Substitutions in a nanobody against an HPr domain-containing protein

A serine is the landmark of the site on this HPr domain-containing protein. It sits in a loop just ahead of a leucine-rich helix, with several acidic residues nearby.

Target sequence: MRTHEFMIHSDFHRDDLMSVSSQASRFSSDISLSFTDADHEQRVDVKSLLGMALLPIRHGSVVRLQTRGRDELEALEYMLNVLEKGLT

Starting nanobody (VHH): QVQLQQSGGGLVQAGGSLRLSCAASGRTSSIFLTGWFRQAPGKEREFVGGINLRIDSTTYADSVRGRFTISRDDAKATVYLQMNSLKPEDTAVYYCATSSRALRLERLGSDDIWGQGTQVTVSS

Computed backbone of the complex, before any changes:
């Protein structure tokens, strides 16, 4: 299992997050984001299109990324490139 | 398991209104997100709006904000999309989807559950 906490530096468009969800489905690992919203801890499955479409993160949000499975390192690298670095 | 049955839709003139329904059956107590998407011919599926049922928070795409409203009836396990001031651009197949909390990573993450789709056609 891999865990990485970081701050979001970009404001993502909803369509970009939905695309990330679709691409993340190529990994066999479980991929989740945890964060606080409205004083509640939330946990979203990145492979859930609906969960990512409703994701309330923005510039300055602190999130905890978790990957677990056979390709958990590859999944972690992909997600960090997209979410932390703001890359495609 | 959860199953979704959509109802409503059809043909309406521009400026008219329709209400779509998304009724859930099965293990409905685990549902916490419900949303609406639409797809016009030759276009990608787009988000319309959604509700986080746990905190009663709604979100809408910019193209429908102020015209569409999501509501719920917990006794019927049903979420509604009220569509007002309809435009020809709103013509699409509308899908509802639902997501539940994953119990454990070892038990699989959630797959969204999708309704069968309903056609909405807005004539000028």

Residues are numbered sequentially along each chain, not by an antibody scheme. All structures were predicted, and every binding outcome was computed from them rather than measured.

In the starting model, the serine, target S48, formed hydrogen bonds with S99 and D112 in the nanobody's CDR3. D112 also bonded to the backbone of target L49 and L50. Nanobody L33 in CDR1 and the framework residues F37, F47 and W114 together covered target R14, M18, L49, L50, A53 and L54. Each round was built on and compared with the best design so far, called the baseline.

Round 1. R104->I and G109->S, both in CDR3, left predicted binding about the same. Neither arginine nor isoleucine at 104 had a steady target contact, and serine at 109 lost the glycine's faint contact with target D30 and D45. Little seemed to rest on either side chain in this pose, and the baseline was kept.

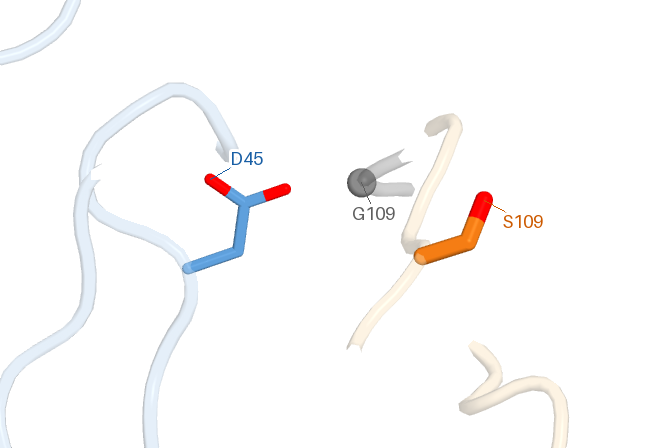
G109->S near target D45, with the old side chain in gray, the new one in orange and the target in blue. Each close-up shows one of several predicted models, with close polar atoms joined by dashes; a bond that most other predictions lack is treated as absent in the text.

Round 2. With D112->G in CDR3, the nanobody was predicted to bind far more weakly. The aspartate had rested against target S48 and hydrogen-bonded to it and to the backbone of L49 and L50. Glycine has no side chain to do this, and the variant could not be placed reliably on the target. Those bonds probably anchored the complex, and D112 was retained.

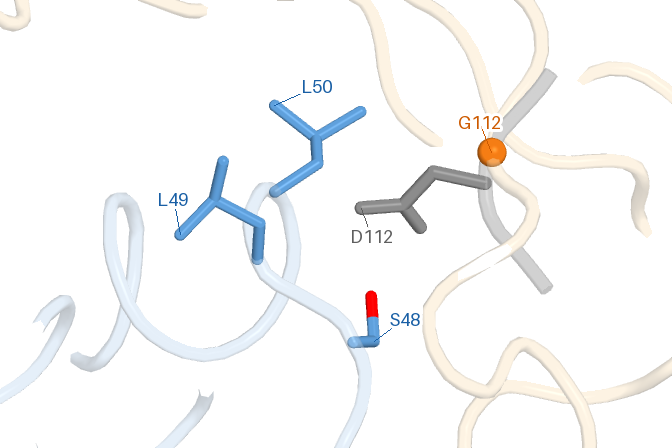
D112->G beside target S48, L49 and L50.

Round 3. L108->F in CDR3 was computed to be unfavorable. The leucine had only grazed target D30, whereas the phenylalanine lay against target S32, R43 and V44. The added contact did not explain the loss, although a rigid ring may have suited this largely polar surface poorly. The substitution was dropped.

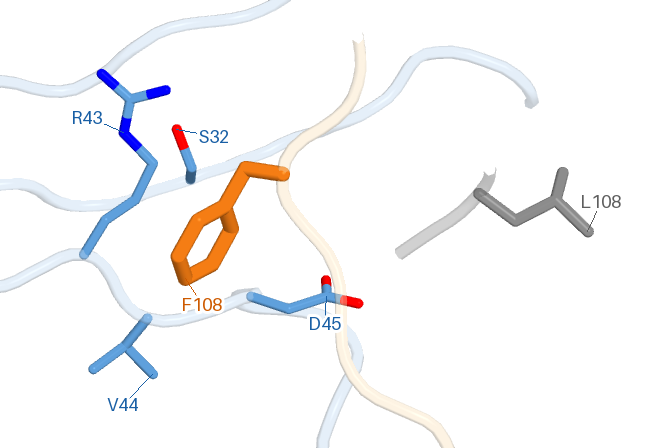
L108->F near target S32, R43, V44 and D45, with the old binder overlaid on the new pose.

Round 4. Combining G35->T in CDR1 with G50->D in CDR2 gave much weaker predicted binding. The glycines had lightly touched target L50 and L54, respectively, and no dependable pose remained once they were replaced. A glycine can be useful simply for the room it leaves, so either new side chain may have crowded the target's leucines. Neither was kept.

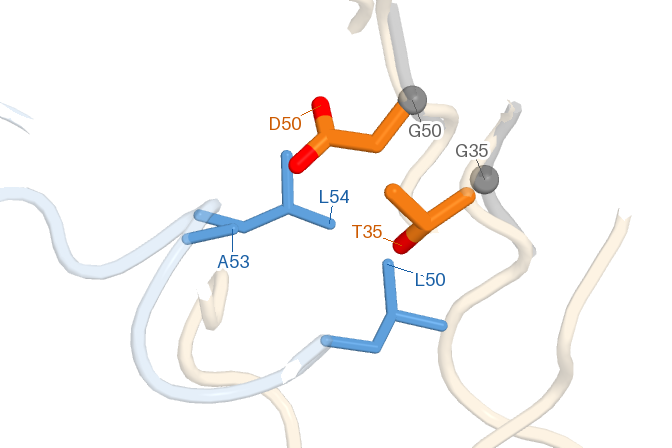
G50->D and G35->T by target L50, A53 and L54, with the variant overlaid on the earlier pose.

Round 5. G50->R and I55->S in CDR2, with L105->V in CDR3, were computed to be strongly unfavorable. The original residues had made marginal contacts: G50 with target L54, I55 with D37 and H40, and L105 with R43. The variant had no trustworthy pose and was discarded. A long, charged arginine beside target L54 was a plausible cause, but its effect was not isolated.

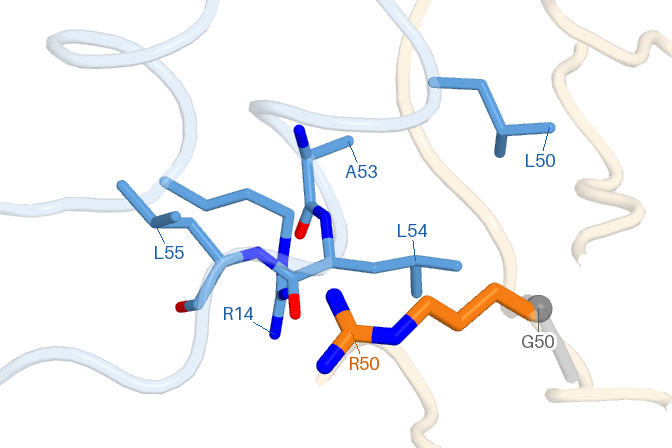
G50->R by target R14, L50, A53 and L54, with the variant overlaid on the earlier pose.

Round 6. The CDR3 variant D112->N was predicted to bind much more weakly. The aspartate's bonds to target S48, L49 and L50 gave way to an uncertain pose, even though asparagine is nearly the same size. Backbone NH groups at the start of a helix, where L49 and L50 lie, welcome a negatively charged acceptor, and a neutral amide was probably a poor stand-in. The baseline stood.

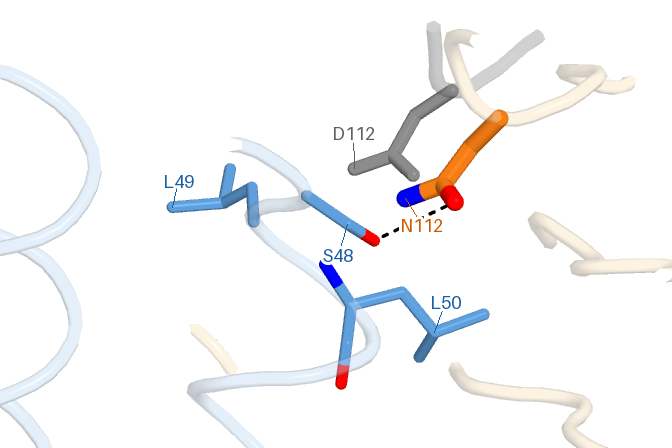
D112->N beside target S48, L49 and L50.

Round 7. D111->A in CDR3 gave a nanobody that was predicted to bind more tightly. Neither residue had a steady target contact in this comparison, so no direct interaction explained the gain. Removing a negative charge next to D112 may have helped the loop settle, or eased repulsion from the target's acidic residues. This variant became the baseline.

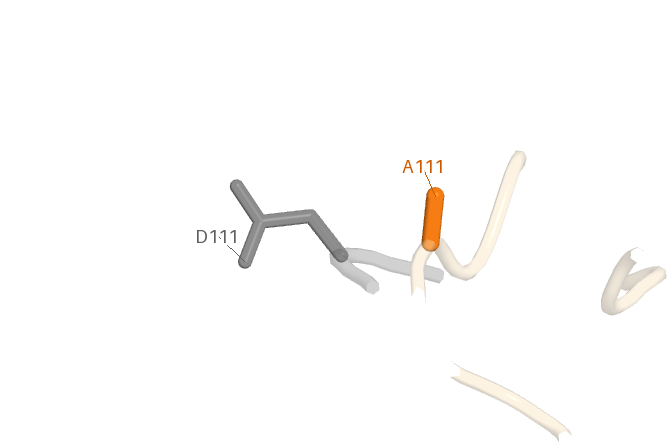
D111->A, with no target residue close enough to be drawn.

Round 8. Predicted binding weakened with S110->D and A111->D in CDR3. Position 110 brushed target D45 as either serine or aspartate, and position 111 still had no steady partner. The pair restored the charge just removed and added another near an acidic target residue, which fit the idea of repulsion without showing what the new aspartate at 110 contributed. S110 and A111 stayed.

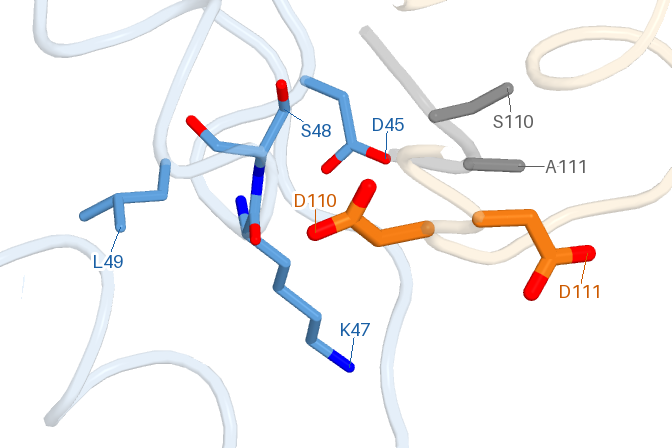
S110->D and A111->D near target D45, K47, S48 and L49, with the old binder overlaid on the new pose.

Round 9. On its own, G35->N in CDR1 was computed to be highly unfavorable. The glycine had just reached target L50, and with asparagine the complex could not be modelled with confidence. This single change suggested that the position had little room for a side chain, at least a polar one facing a leucine. The glycine was kept.

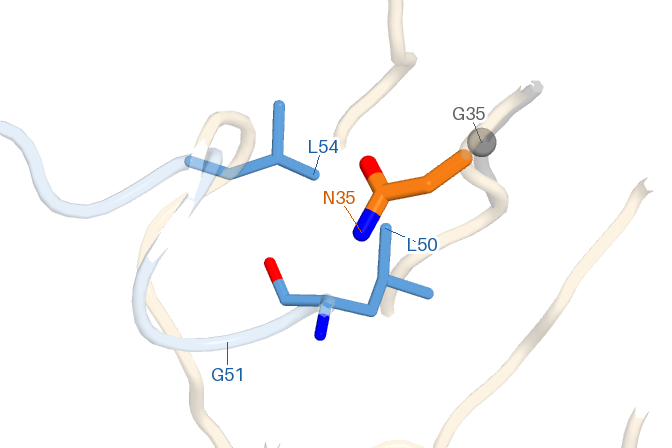
G35->N by target L50, G51 and L54, with the variant overlaid on the earlier pose.

Round 10. The design carrying F32->R in CDR1 and E106->S in CDR3 was predicted to bind more tightly. Position 32 lost a faint contact with target Q42, while position 106 went from grazing target R43 to grazing D30 and D45. Elsewhere, nanobody R54 gained a hydrogen bond to target Q42, and nanobody R65 no longer sat close to the like-charged target R14. These indirect changes may have supplied the gain, as may a more positive charge facing an acidic surface. Both substitutions entered the baseline, their separate effects unknown.

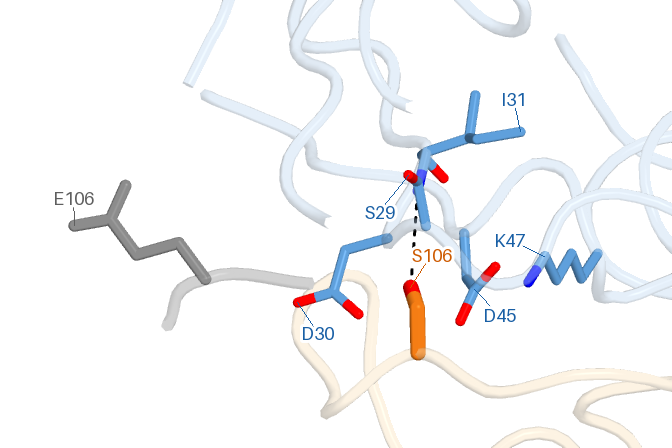
E106->S near target S29, D30, I31, D45 and K47, with the old binder overlaid on the new pose.

Round 11. I51->V in CDR2, together with R101->E and D112->G in CDR3, led to far weaker predicted binding. Position 51 kept its light touch on target L54, and E101 brushed target Q42, R43 and V44, where the arginine had had no steady partner. G112 lost the bonds to target S48, L49 and L50. Nanobody R54 also lost its bond to Q42, and A111 lost the packing on target K47 and S48 that it had acquired in the baseline. Given round 2, D112->G was probably enough to explain the drop, and the set was rejected.

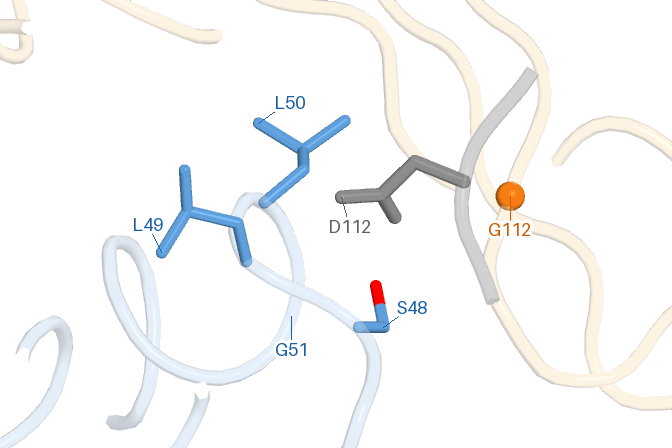
D112->G beside target S48, L49, L50 and G51.

Round 12. I51->L in CDR2 and L103->I in CDR3 were computed to be roughly neutral. Position 51 still skimmed target L54, and position 103 lost a marginal contact with target R43. Exchanging leucine and isoleucine preserves size and hydrophobicity, which was apparently enough at these lightly engaged positions. The baseline did not change.

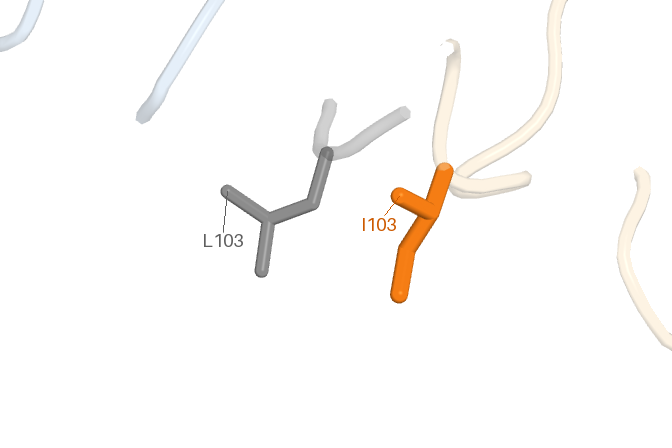
L103->I, with the old binder overlaid on the new pose and no target residue close enough to be drawn.

Round 13. With G50->D in CDR2 and L105->Y in CDR3, the variant was predicted to bind far more weakly. Faint contacts from G50 to target L54 and from L105 to target D30 were replaced by an unresolved pose. The bulky tyrosine may have contributed, but the change shared with rounds 4 and 5 was the loss of glycine at 50. Neither substitution was carried forward.

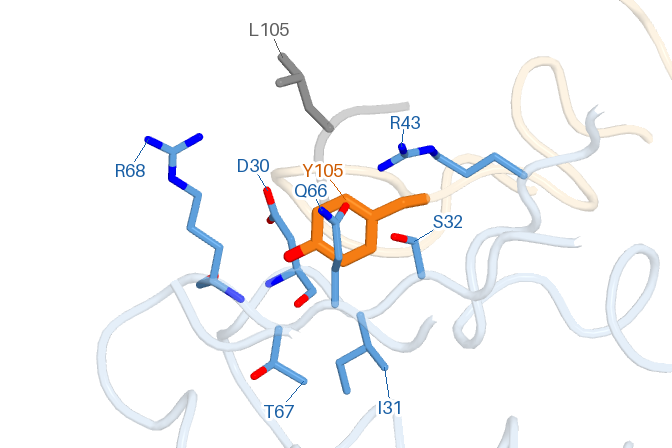
L105->Y near target D30, S32, R43 and R68, with the variant overlaid on the earlier pose.

Round 14. A111->Q in CDR3 made no appreciable difference to predicted binding. The alanine had packed against target K47 and S48 and shared a backbone hydrogen bond with K47, whereas glutamine only grazed target D45. Since those contacts could be lost at little cost, the benefit at 111 probably came from avoiding aspartate more than from alanine's fit. A111 remained in the baseline.

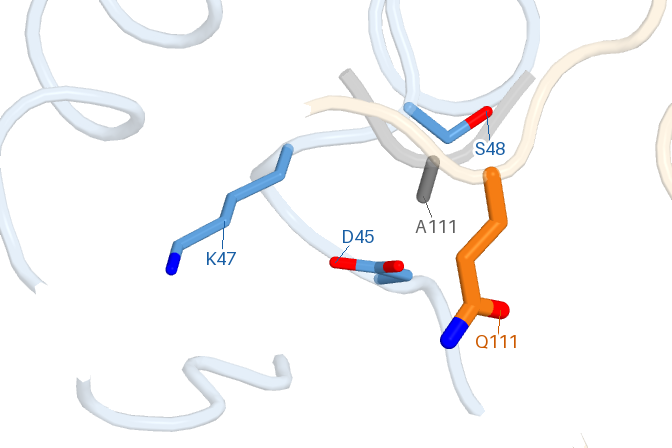
A111->Q near target D45, K47 and S48.

Round 15. T34->D in CDR1, G50->H in CDR2 and S110->R in CDR3 were together computed to be very unfavorable. T34 had lightly touched target L50, G50 had touched L54, and S110 had touched S25, K47 and L49. No reliable pose emerged for the variant, which was set aside. A charge and a ring introduced beside the target's leucines could each have been disruptive, as could the arginine near K47.

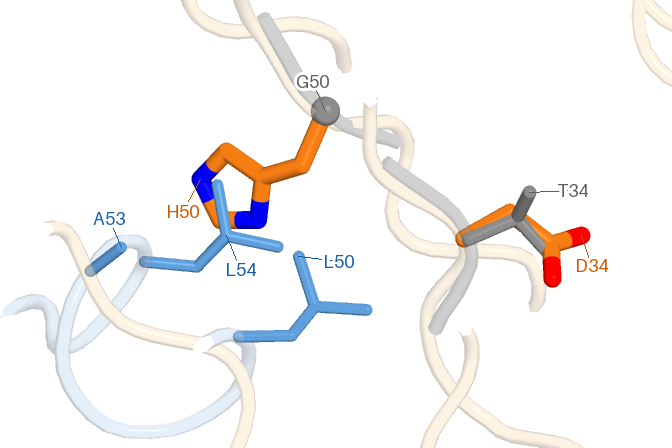
G50->H and T34->D by target L50, A53 and L54, with the variant overlaid on the earlier pose.

Round 16. S57->R and T59->N in CDR2, with R101->F in CDR3, yielded tighter predicted binding. Where the serine had no steady contact, R57 formed a salt bridge with target D37. N59 traded the threonine's packing on target L54 for light contact with R14 and L54, and position 101 had no steady partner before or after. Nanobody R54 lost its bond to target Q42, and nanobody R65 again approached target R14. The salt bridge was the likeliest source of the gain, though it was not tested alone. All three substitutions joined the baseline.

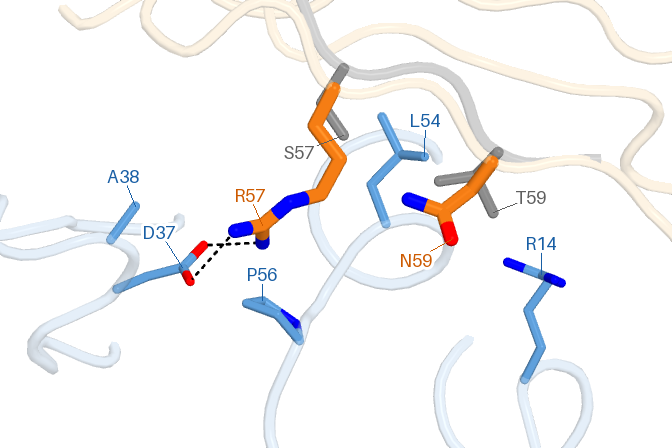
T59->N and S57->R near target R14, D37, A38, L54 and P56.

Round 17. The pair I51->S in CDR2 and D112->T in CDR3 was computed to be unfavorable. Position 51 still grazed target L54, and T112 kept hydrogen bonds to target S48 and the backbone of L49 and L50. However, the pose shifted, and both 111 and 112 stopped packing on S48. A hydroxyl seemed able to stand in partly for the carboxylate, although the serine at 51 may have shared responsibility for the loss. The baseline was retained.

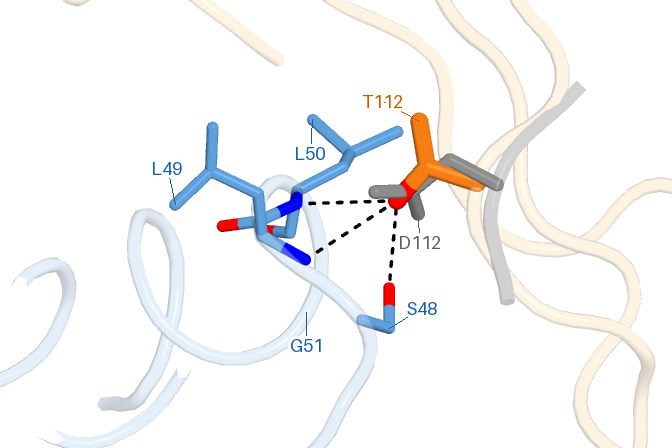
D112->T beside target S48, L49, L50 and G51.

Round 18. G35->W in CDR1 and L103->F in CDR3 produced a variant that was predicted to bind much more weakly. G35 had lightly touched target L50 and L103 had rested on target D45, but the variant could not be positioned with any certainty. As asparagine alone had not been tolerated at 35, the larger tryptophan was the main suspect, and crowding a likelier explanation than polarity alone. Both were dropped.

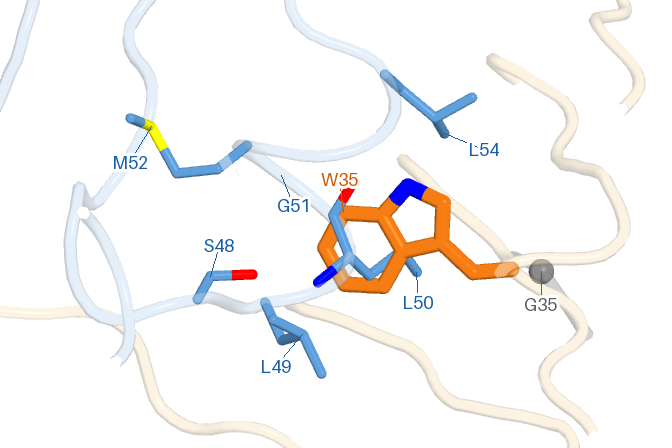
G35->W by target S48, L49, L50, G51 and L54, with the variant overlaid on the earlier pose.

The best design overall came from round 16 and carried F32->R, S57->R, T59->N, R101->F, E106->S and D111->A. It had a confidently modelled interface and was predicted to bind far more tightly than the starting nanobody.

Final sequence: QVQLQQSGGGLVQAGGSLRLSCAASGRTSSIRLTGWFRQAPGKEREFVGGINLRIDRTNYADSVRGRFTISRDDAKATVYLQMNSLKPEDTAVYYCATSSFALRLSRLGSADIWGQGTQVTVSS

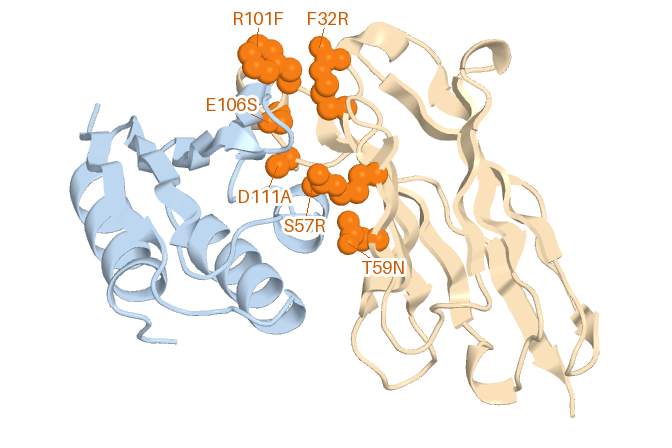
The whole final complex, with the target in pale blue, the nanobody in pale orange and the side chains that differ from the start as orange spheres.

Against this target, the predictions favored above all an aspartate at nanobody position 112, bonded to target S48 and the backbone of L49 and L50, with nanobody S99 also bonding to S48. Hydrophobic side chains at nanobody L33, F37, F47 and W114 covered the helical patch around target M18, L49, L50 and L54, although none was varied. Next to that patch, glycine was favored at nanobody positions 35 and 50. Every variant that replaced either was computed to be strongly unfavorable, though only 35 was tested alone.

At the rim, the predictions favored a neutral residue at nanobody position 111 and appeared to favor arginine facing the target's acids. In the final model, nanobody R57 paired with target D37, R104 paired with D30, and R54 bonded to the backbone of E41. Positive charge was not matched everywhere, since nanobody R65 and R104 also lay near target R14 and R68, respectively. The changes to avoid, by these predictions, were replacing D112, filling the space left by the two glycines, placing acids at 110 and 111, and putting phenylalanine at 108.